User: The target is a DUF7736 domain-containing protein from Actinomycetes.

Target sequence: MTETRDFHLGDILTITTEFMVTPNGVDGIYQILNWMTGDNLFTHQLPRATRECAPDLLRQHPDLAAVTVPAFGDDEREVWAWLDEQVRRYGETRPVAPLHPDGHTRIDPLTELRMIAPHVPVIGVEIPPTTEETNHA

Starting nanobody, numbered sequentially: EVQLVESGGGLVQPGGSLRLSCAASGFTYRNAFMSWVRQAPGKGLEWIGRIFLSGDIKYNPSLQSLVTISRDNSKNTLYLQMNSLRAEDTATYYCARWDLFSEDTTYWGQGTTVTVSS

In silico complex, binder last:
């Protein structure tokens, strides 16, 4: 019924485990969350989108619920070795469908920044649409 | 307990430079990022830029030529270098520590004030 898009296992596990394991870096997180929500998320909006998307990713891929992230040392290569092992076990990519339309709440990025920072006085705004974590990359 | 303390603000002449510091304590997470945000008198919040623990930096495009964000990993200290300052850069500057996956652990400093005046 719903169209899907393939994502690297690391992009998916980053959302389901809430630990940065994607080989695509932050761009991978934006790609999967923007796909699932249909939104153009700013960085400060990613935690909310993760809460929306993680349960649905586990509904789509229930076997990934068994994946837990070990305590890594200081060596980044431990993360990549672990991810390679997960890829061998679960596959390199998986199809991901978007959330149901009601699964994501759209909030203006500046409005959400004010909600997150309640102790900072906020007065009427003239911030251009491209000033907060722009998508012009 | 996470604590963020900004310092380095003050009065500076137009065209001058200033380096702000944000001393952070109580955390070191792979998932964290830190940001600089400012608020000019009578204006709303303006995002300046953010840096991940990995060193990945992104700037507000309108400010990119004026600012540099850096981090001293050994002291858990975030810096904002500002150059060619103008009166419009007068603001209270805040640092914030964000968790990439949890809004509940976002922390803000009390801010440090920069005044650019002749």

Advisor: All structures and binding outcomes here are computed predictions, not measurements.

User: What happens with nanobody mutations Asn31 to Tyr and Ser102 to Trp?

Advisor: In CDR1, Asn31 hydrogen-bonds to the backbone of target Glu18 and Met20; in CDR3, Ser102 grazes target Pro47. Predicted affinity falls sharply, and no reliable pose emerges. Lost hydrogen bonds or added bulk could be responsible.

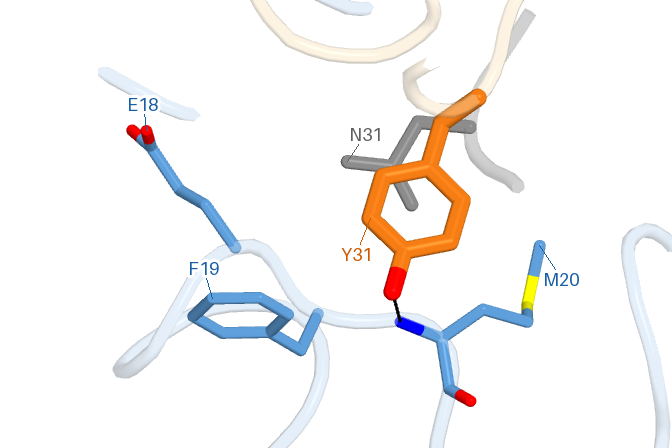
Asn31 to Tyr near target Glu18, Phe19 and Met20, with the old side chain gray, the new orange and target residues blue. Dashes in these pictures mark polar contacts in a single prediction; some don't hold up in repeat predictions, and the text doesn't count them.

User: And Phe33 to Thr with Trp98 to Leu?

Advisor: Phe33 in CDR1 rests against target Thr43, and Trp98 in CDR3 against target His44 and Leu113. This variant underperforms in silico. Its placement is uncertain, but smaller side chains probably cover that surface poorly.

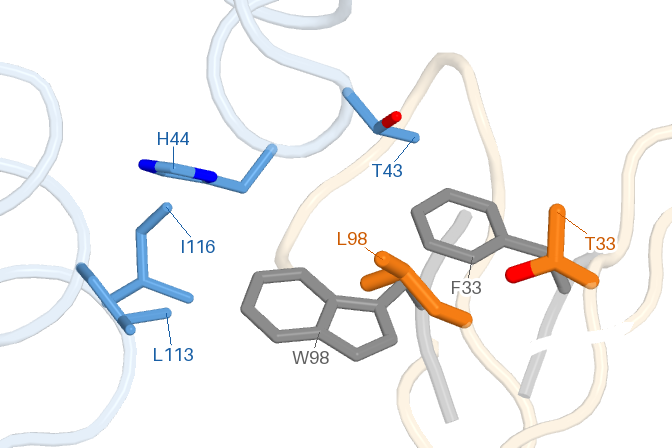
Phe33 to Thr and Trp98 to Leu near target Thr43, His44 and Leu113.

User: What about Phe52 to Ser and Thr106 to Arg?

Advisor: Phe52 in CDR2 contacts target Val26, while Thr106 in CDR3 brushes target Ile116. Predicted affinity is lower, with no dependable pose. Polar replacements may suit these hydrophobic partners less well.

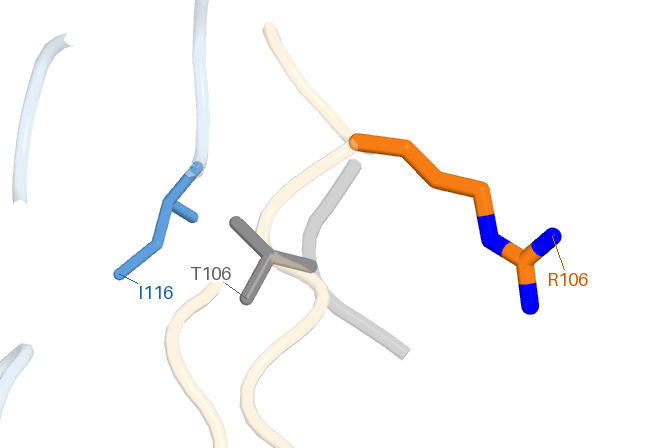
Thr106 to Arg beside target Ile116.

User: How do Asp56 to Asn and Leu100 to Ile fare?

Advisor: Asp56 in CDR2 skims target Val26, and Leu100 in CDR3 leans on target Met20. The variant outperforms the starting design in silico and becomes the template for further mutations. In a shifted pose, Asn56 packs against Val26 and Ile100 against target Ile29 and Leu46. Nanobody Trp47 and Phe52 gain contacts with target Phe42 and Met20 respectively, and nanobody Arg50 hydrogen-bonds to target Tyr30. Charge removal or altered branching may allow a closer fit.

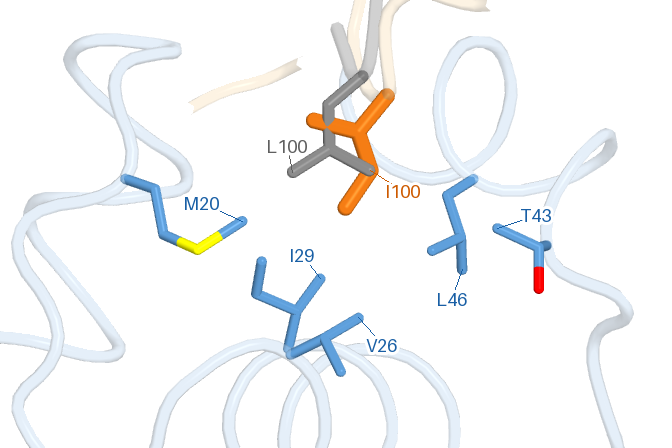
Leu100 to Ile among target Met20, Ile29 and Leu46.

User: What does Phe33 to Tyr do?

Advisor: Phe33 lies against target Thr43. Predicted affinity rises, so Tyr33 joins the template. It keeps that contact while the pose moves and some others disappear, including nanobody Tyr94's with target Pro121. The contacts do not explain the gain.

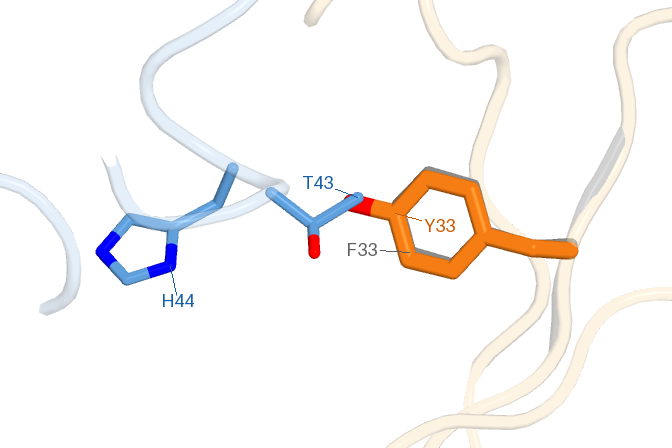
Phe33 to Tyr beside target Thr43 and His44.

User: And Arg30 to Ser with Ser102 to Asp?

Advisor: Arg30 in CDR1 packs against target Phe19, Met20 and Val79, hydrogen-bonds to Met20's backbone and forms a salt bridge with target Glu76. Ser102 grazes target Pro47. The variant is expected to be a weaker binder. Ser30 hardly reaches Phe19 and Met20, and Asp102 stays marginal, suggesting that arginine's length and charge matter.

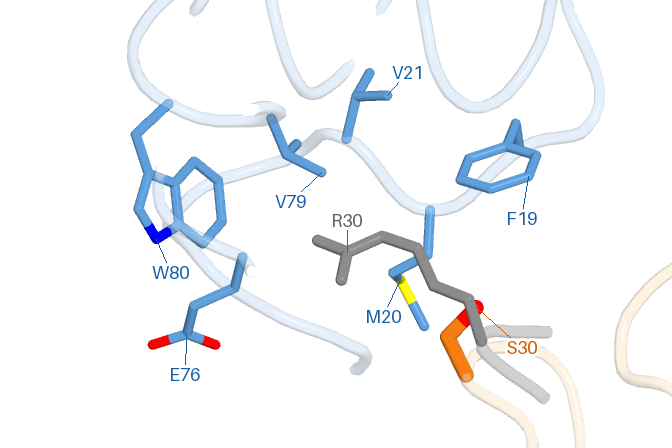
Arg30 to Ser near target Phe19, Met20, Glu76 and Val79.

User: What about Asn31 to Ser and Glu103 to Asp?

Advisor: Asn31 bonds to the target backbone. Glu103 in CDR3 touches target Pro47 and Ile116 and pairs with target Arg51, close to the like-charged target Glu112. Predicted affinity falls. Asp103 keeps the salt bridge and avoids Glu112, but Ser31 loses the hydrogen bonds, and nanobody Arg30 loses packing as the pose shifts. A loosened CDR1 is a plausible cause.

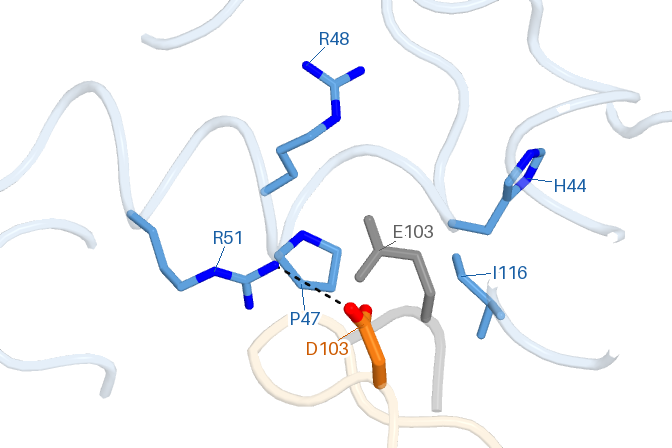
Glu103 to Asp near target Pro47, Arg51 and Ile116.

User: Suppose Glu103 to Asp comes with Arg50 to Phe?

Advisor: Glu103 pairs with target Arg51, and Arg50 in CDR2 hydrogen-bonds to target Tyr30 and Thr43. This pair underperforms the template in silico. The pose changes, Phe50 finds no lasting partner, and Asp103 keeps its salt bridge but leaves target Ile116. Lost hydrogen bonds likely matter, though Asp103 may also cost something.

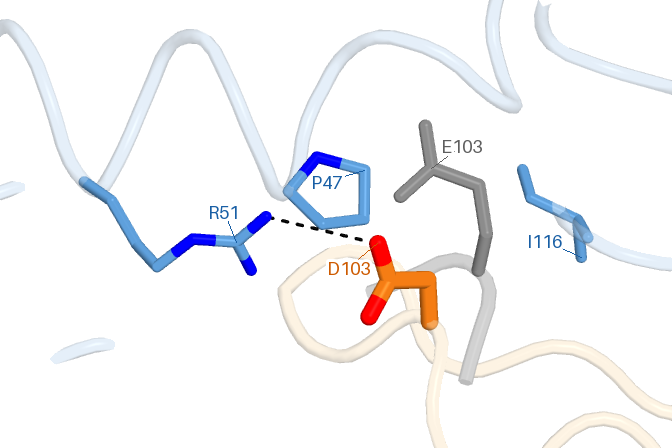
Glu103 to Asp near target Pro47, Arg51 and Ile116, with the old binder overlaid on the new pose.

User: And Arg50 to Ser with Phe101 to Gln?

Advisor: Arg50 makes those hydrogen bonds, while Phe101 in CDR3 nestles among target Thr14, Glu18, Phe19 and Thr50. Predicted affinity is far lower, and the pose is unresolved. Losing polar bonds and aromatic packing together may remove two anchors.

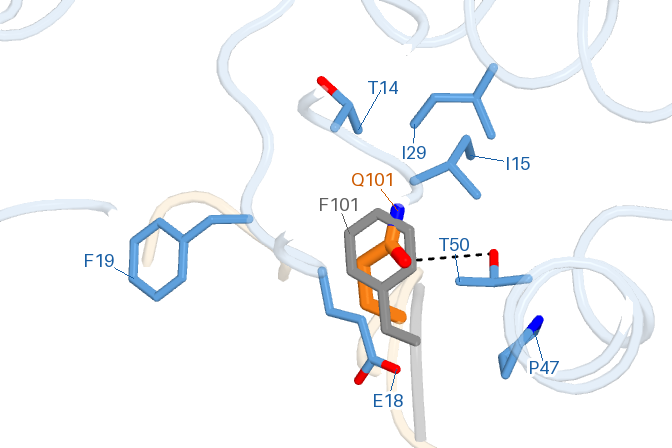
Phe101 to Gln among target Thr14, Glu18, Phe19 and Thr50.

User: How about Arg30 to Ser with Tyr33 to Asp?

Advisor: Arg30 spans the target patch from Phe19 to Glu76, and Tyr33 covers target Thr43. A much weaker binder is expected, with no trustworthy pose. The drop exceeds that of the earlier Ser30 variant, hinting that aspartate replaces the ring poorly.

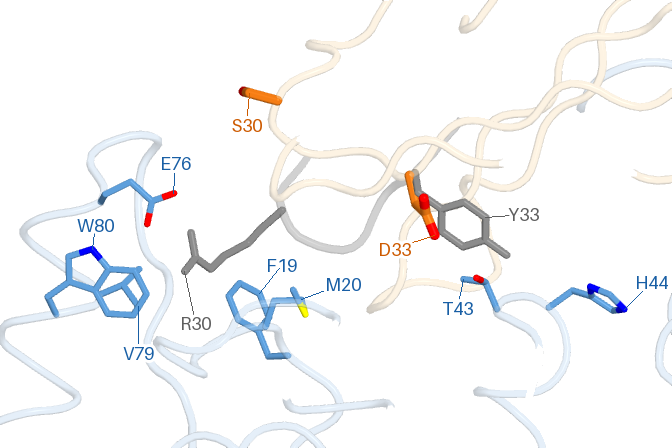
Arg30 to Ser and Tyr33 to Asp, overlaid on the earlier pose, near target Phe19, Thr43 and Glu76.

User: What follows from Lys58 to Gly and Tyr107 to Leu?

Advisor: Lys58 in CDR2 brushes target Tyr30; Tyr107 in CDR3 has no stable target contact. Predicted affinity is higher, and both mutations enter the template. Neither new residue holds the target, but the backbone of framework Leu45 gains a hydrogen bond to target Arg114. The benefit may be indirect.

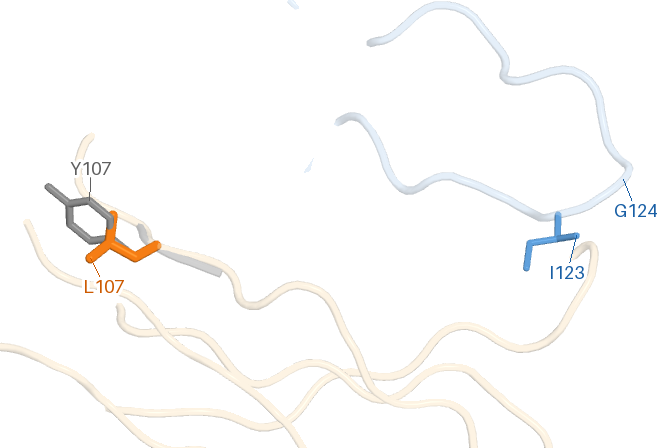
Tyr107 to Leu with target Ile123 and Gly124.

User: And Trp98 to Thr with Ser102 to Lys?

Advisor: Trp98 presses against target His44, Leu113 and Ile116; Ser102 skims target Pro47. The variant underperforms badly in silico. In an altered pose, Thr98 loses contact, Lys102 only grazes target Glu18, and nanobody Ile100 leaves target Met20. As with Leu98, losing the broad ring probably hurts, although neither variant isolates it.

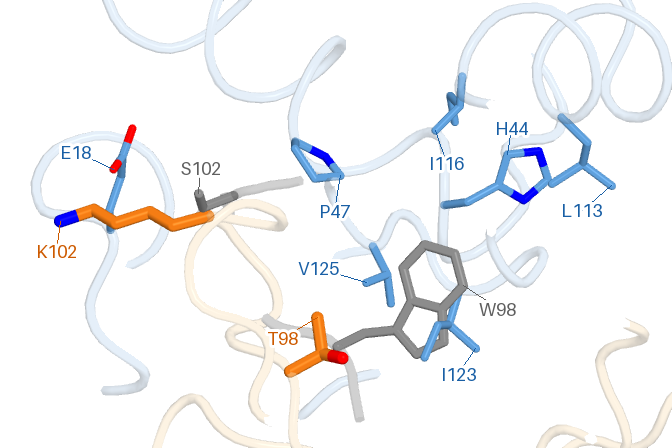
Trp98 to Thr and Ser102 to Lys near target Glu18, His44, Pro47 and Leu113.

User: What about Tyr33 to His and Asp99 to Tyr?

Advisor: Tyr33 sits on target Thr43, and Asp99 in CDR3 just reaches target Pro47. Predicted affinity falls steeply, leaving no credible pose. A smaller, more polar ring at 33 or a distorted CDR3 could explain it.

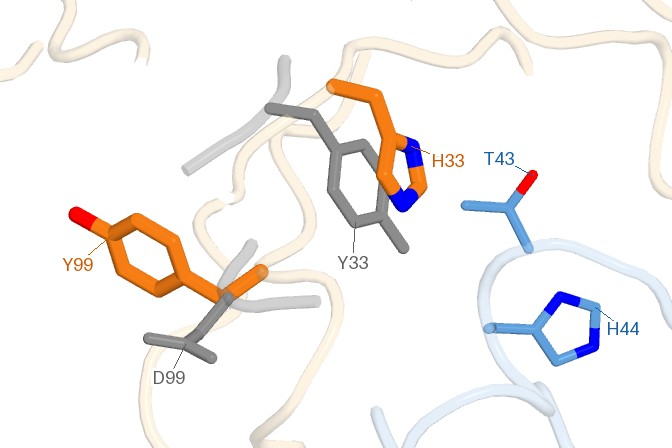
Tyr33 to His and Asp99 to Tyr near target Thr43 and His44.

User: What does Arg30 to Gly do?

Advisor: Arg30 supplies packing, a hydrogen bond and the salt bridge to target Glu76. Predicted affinity is much lower. Gly30 makes no persistent contact, and nanobody Arg50 and Leu45 each lose a hydrogen bond, although nanobody Pro61 gains contacts. This single mutation supports Arg30 as an anchor.

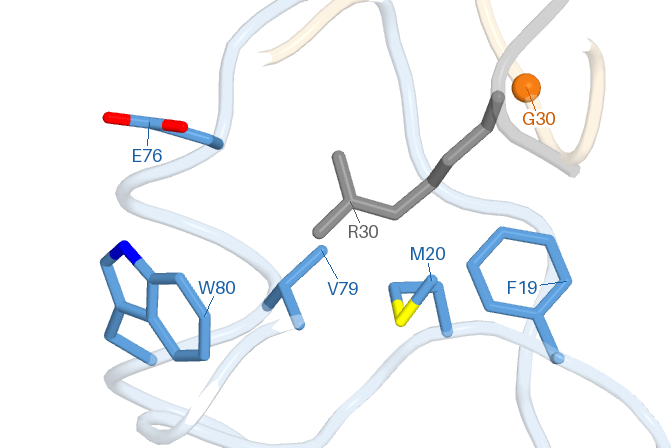
Arg30 to Gly near target Phe19, Met20, Glu76 and Val79.

User: And Asn56 to Tyr?

Advisor: Asn56 rests on target Val26. The variant is expected to bind more weakly than the template. Tyr56 still touches Val26, while nanobody Leu45 loses its bond to target Arg114. Local contacts offer no clear explanation.

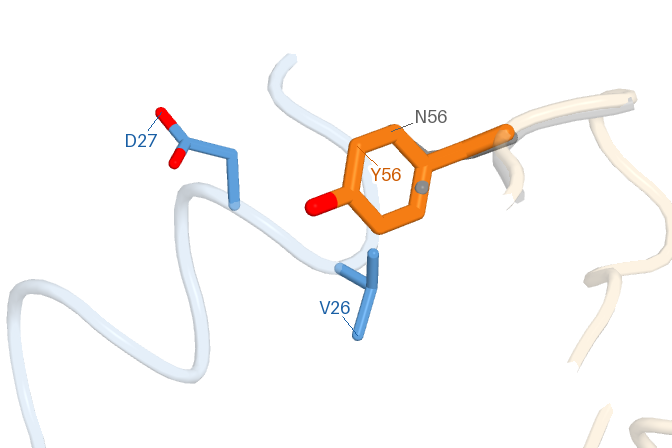
Asn56 to Tyr beside target Val26 and Asp27.

User: Which design comes out best?

Advisor: The template carrying Phe33 to Tyr, Asp56 to Asn, Lys58 to Gly, Leu100 to Ile and Tyr107 to Leu far outperforms the start in silico, with a confidently modelled interface.

Final sequence: EVQLVESGGGLVQPGGSLRLSCAASGFTYRNAYMSWVRQAPGKGLEWIGRIFLSGNIGYNPSLQSLVTISRDNSKNTLYLQMNSLRAEDTATYYCARWDIFSEDTTLWGQGTTVTVSS

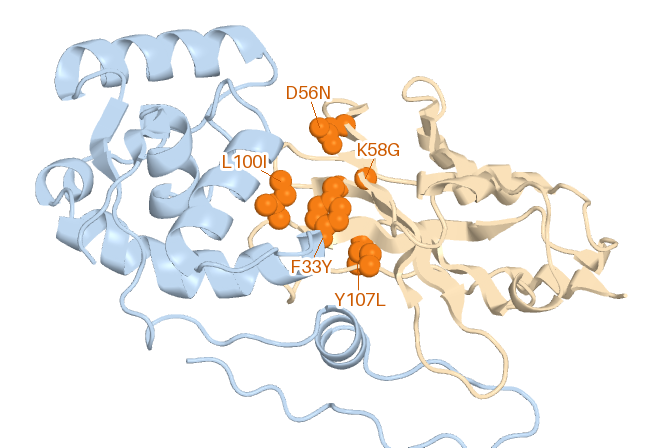
The final complex, with the target pale blue, the binder pale orange and mutated side chains as orange spheres.

User: What does this target want from a binder?

Advisor: The predictions favor a long, positive Arg30 reaching target Phe19, Met20 and Glu76, with Asn31 bonding to the neighboring target backbone. They favor aromatics: tyrosine over phenylalanine at 33 against target Thr43, Phe52 on target Val26, Trp98 on target His44 and Leu113, and Phe101 beside target Phe19. Nanobody Arg50 supplies hydrogen bonds, and Glu103 complements target Arg51. Compact, neutral Asn56 suits target Val26, and hydrophobic Ile100 ends up on target Met20.

The predictions discourage shortening Arg30, replacing those aromatics with smaller or charged residues, sacrificing hydrogen bonds at 31 or 50, and placing tyrosine at 56. Only positions 30, 33 and 56 are mutated alone, so the other preferences are less certain.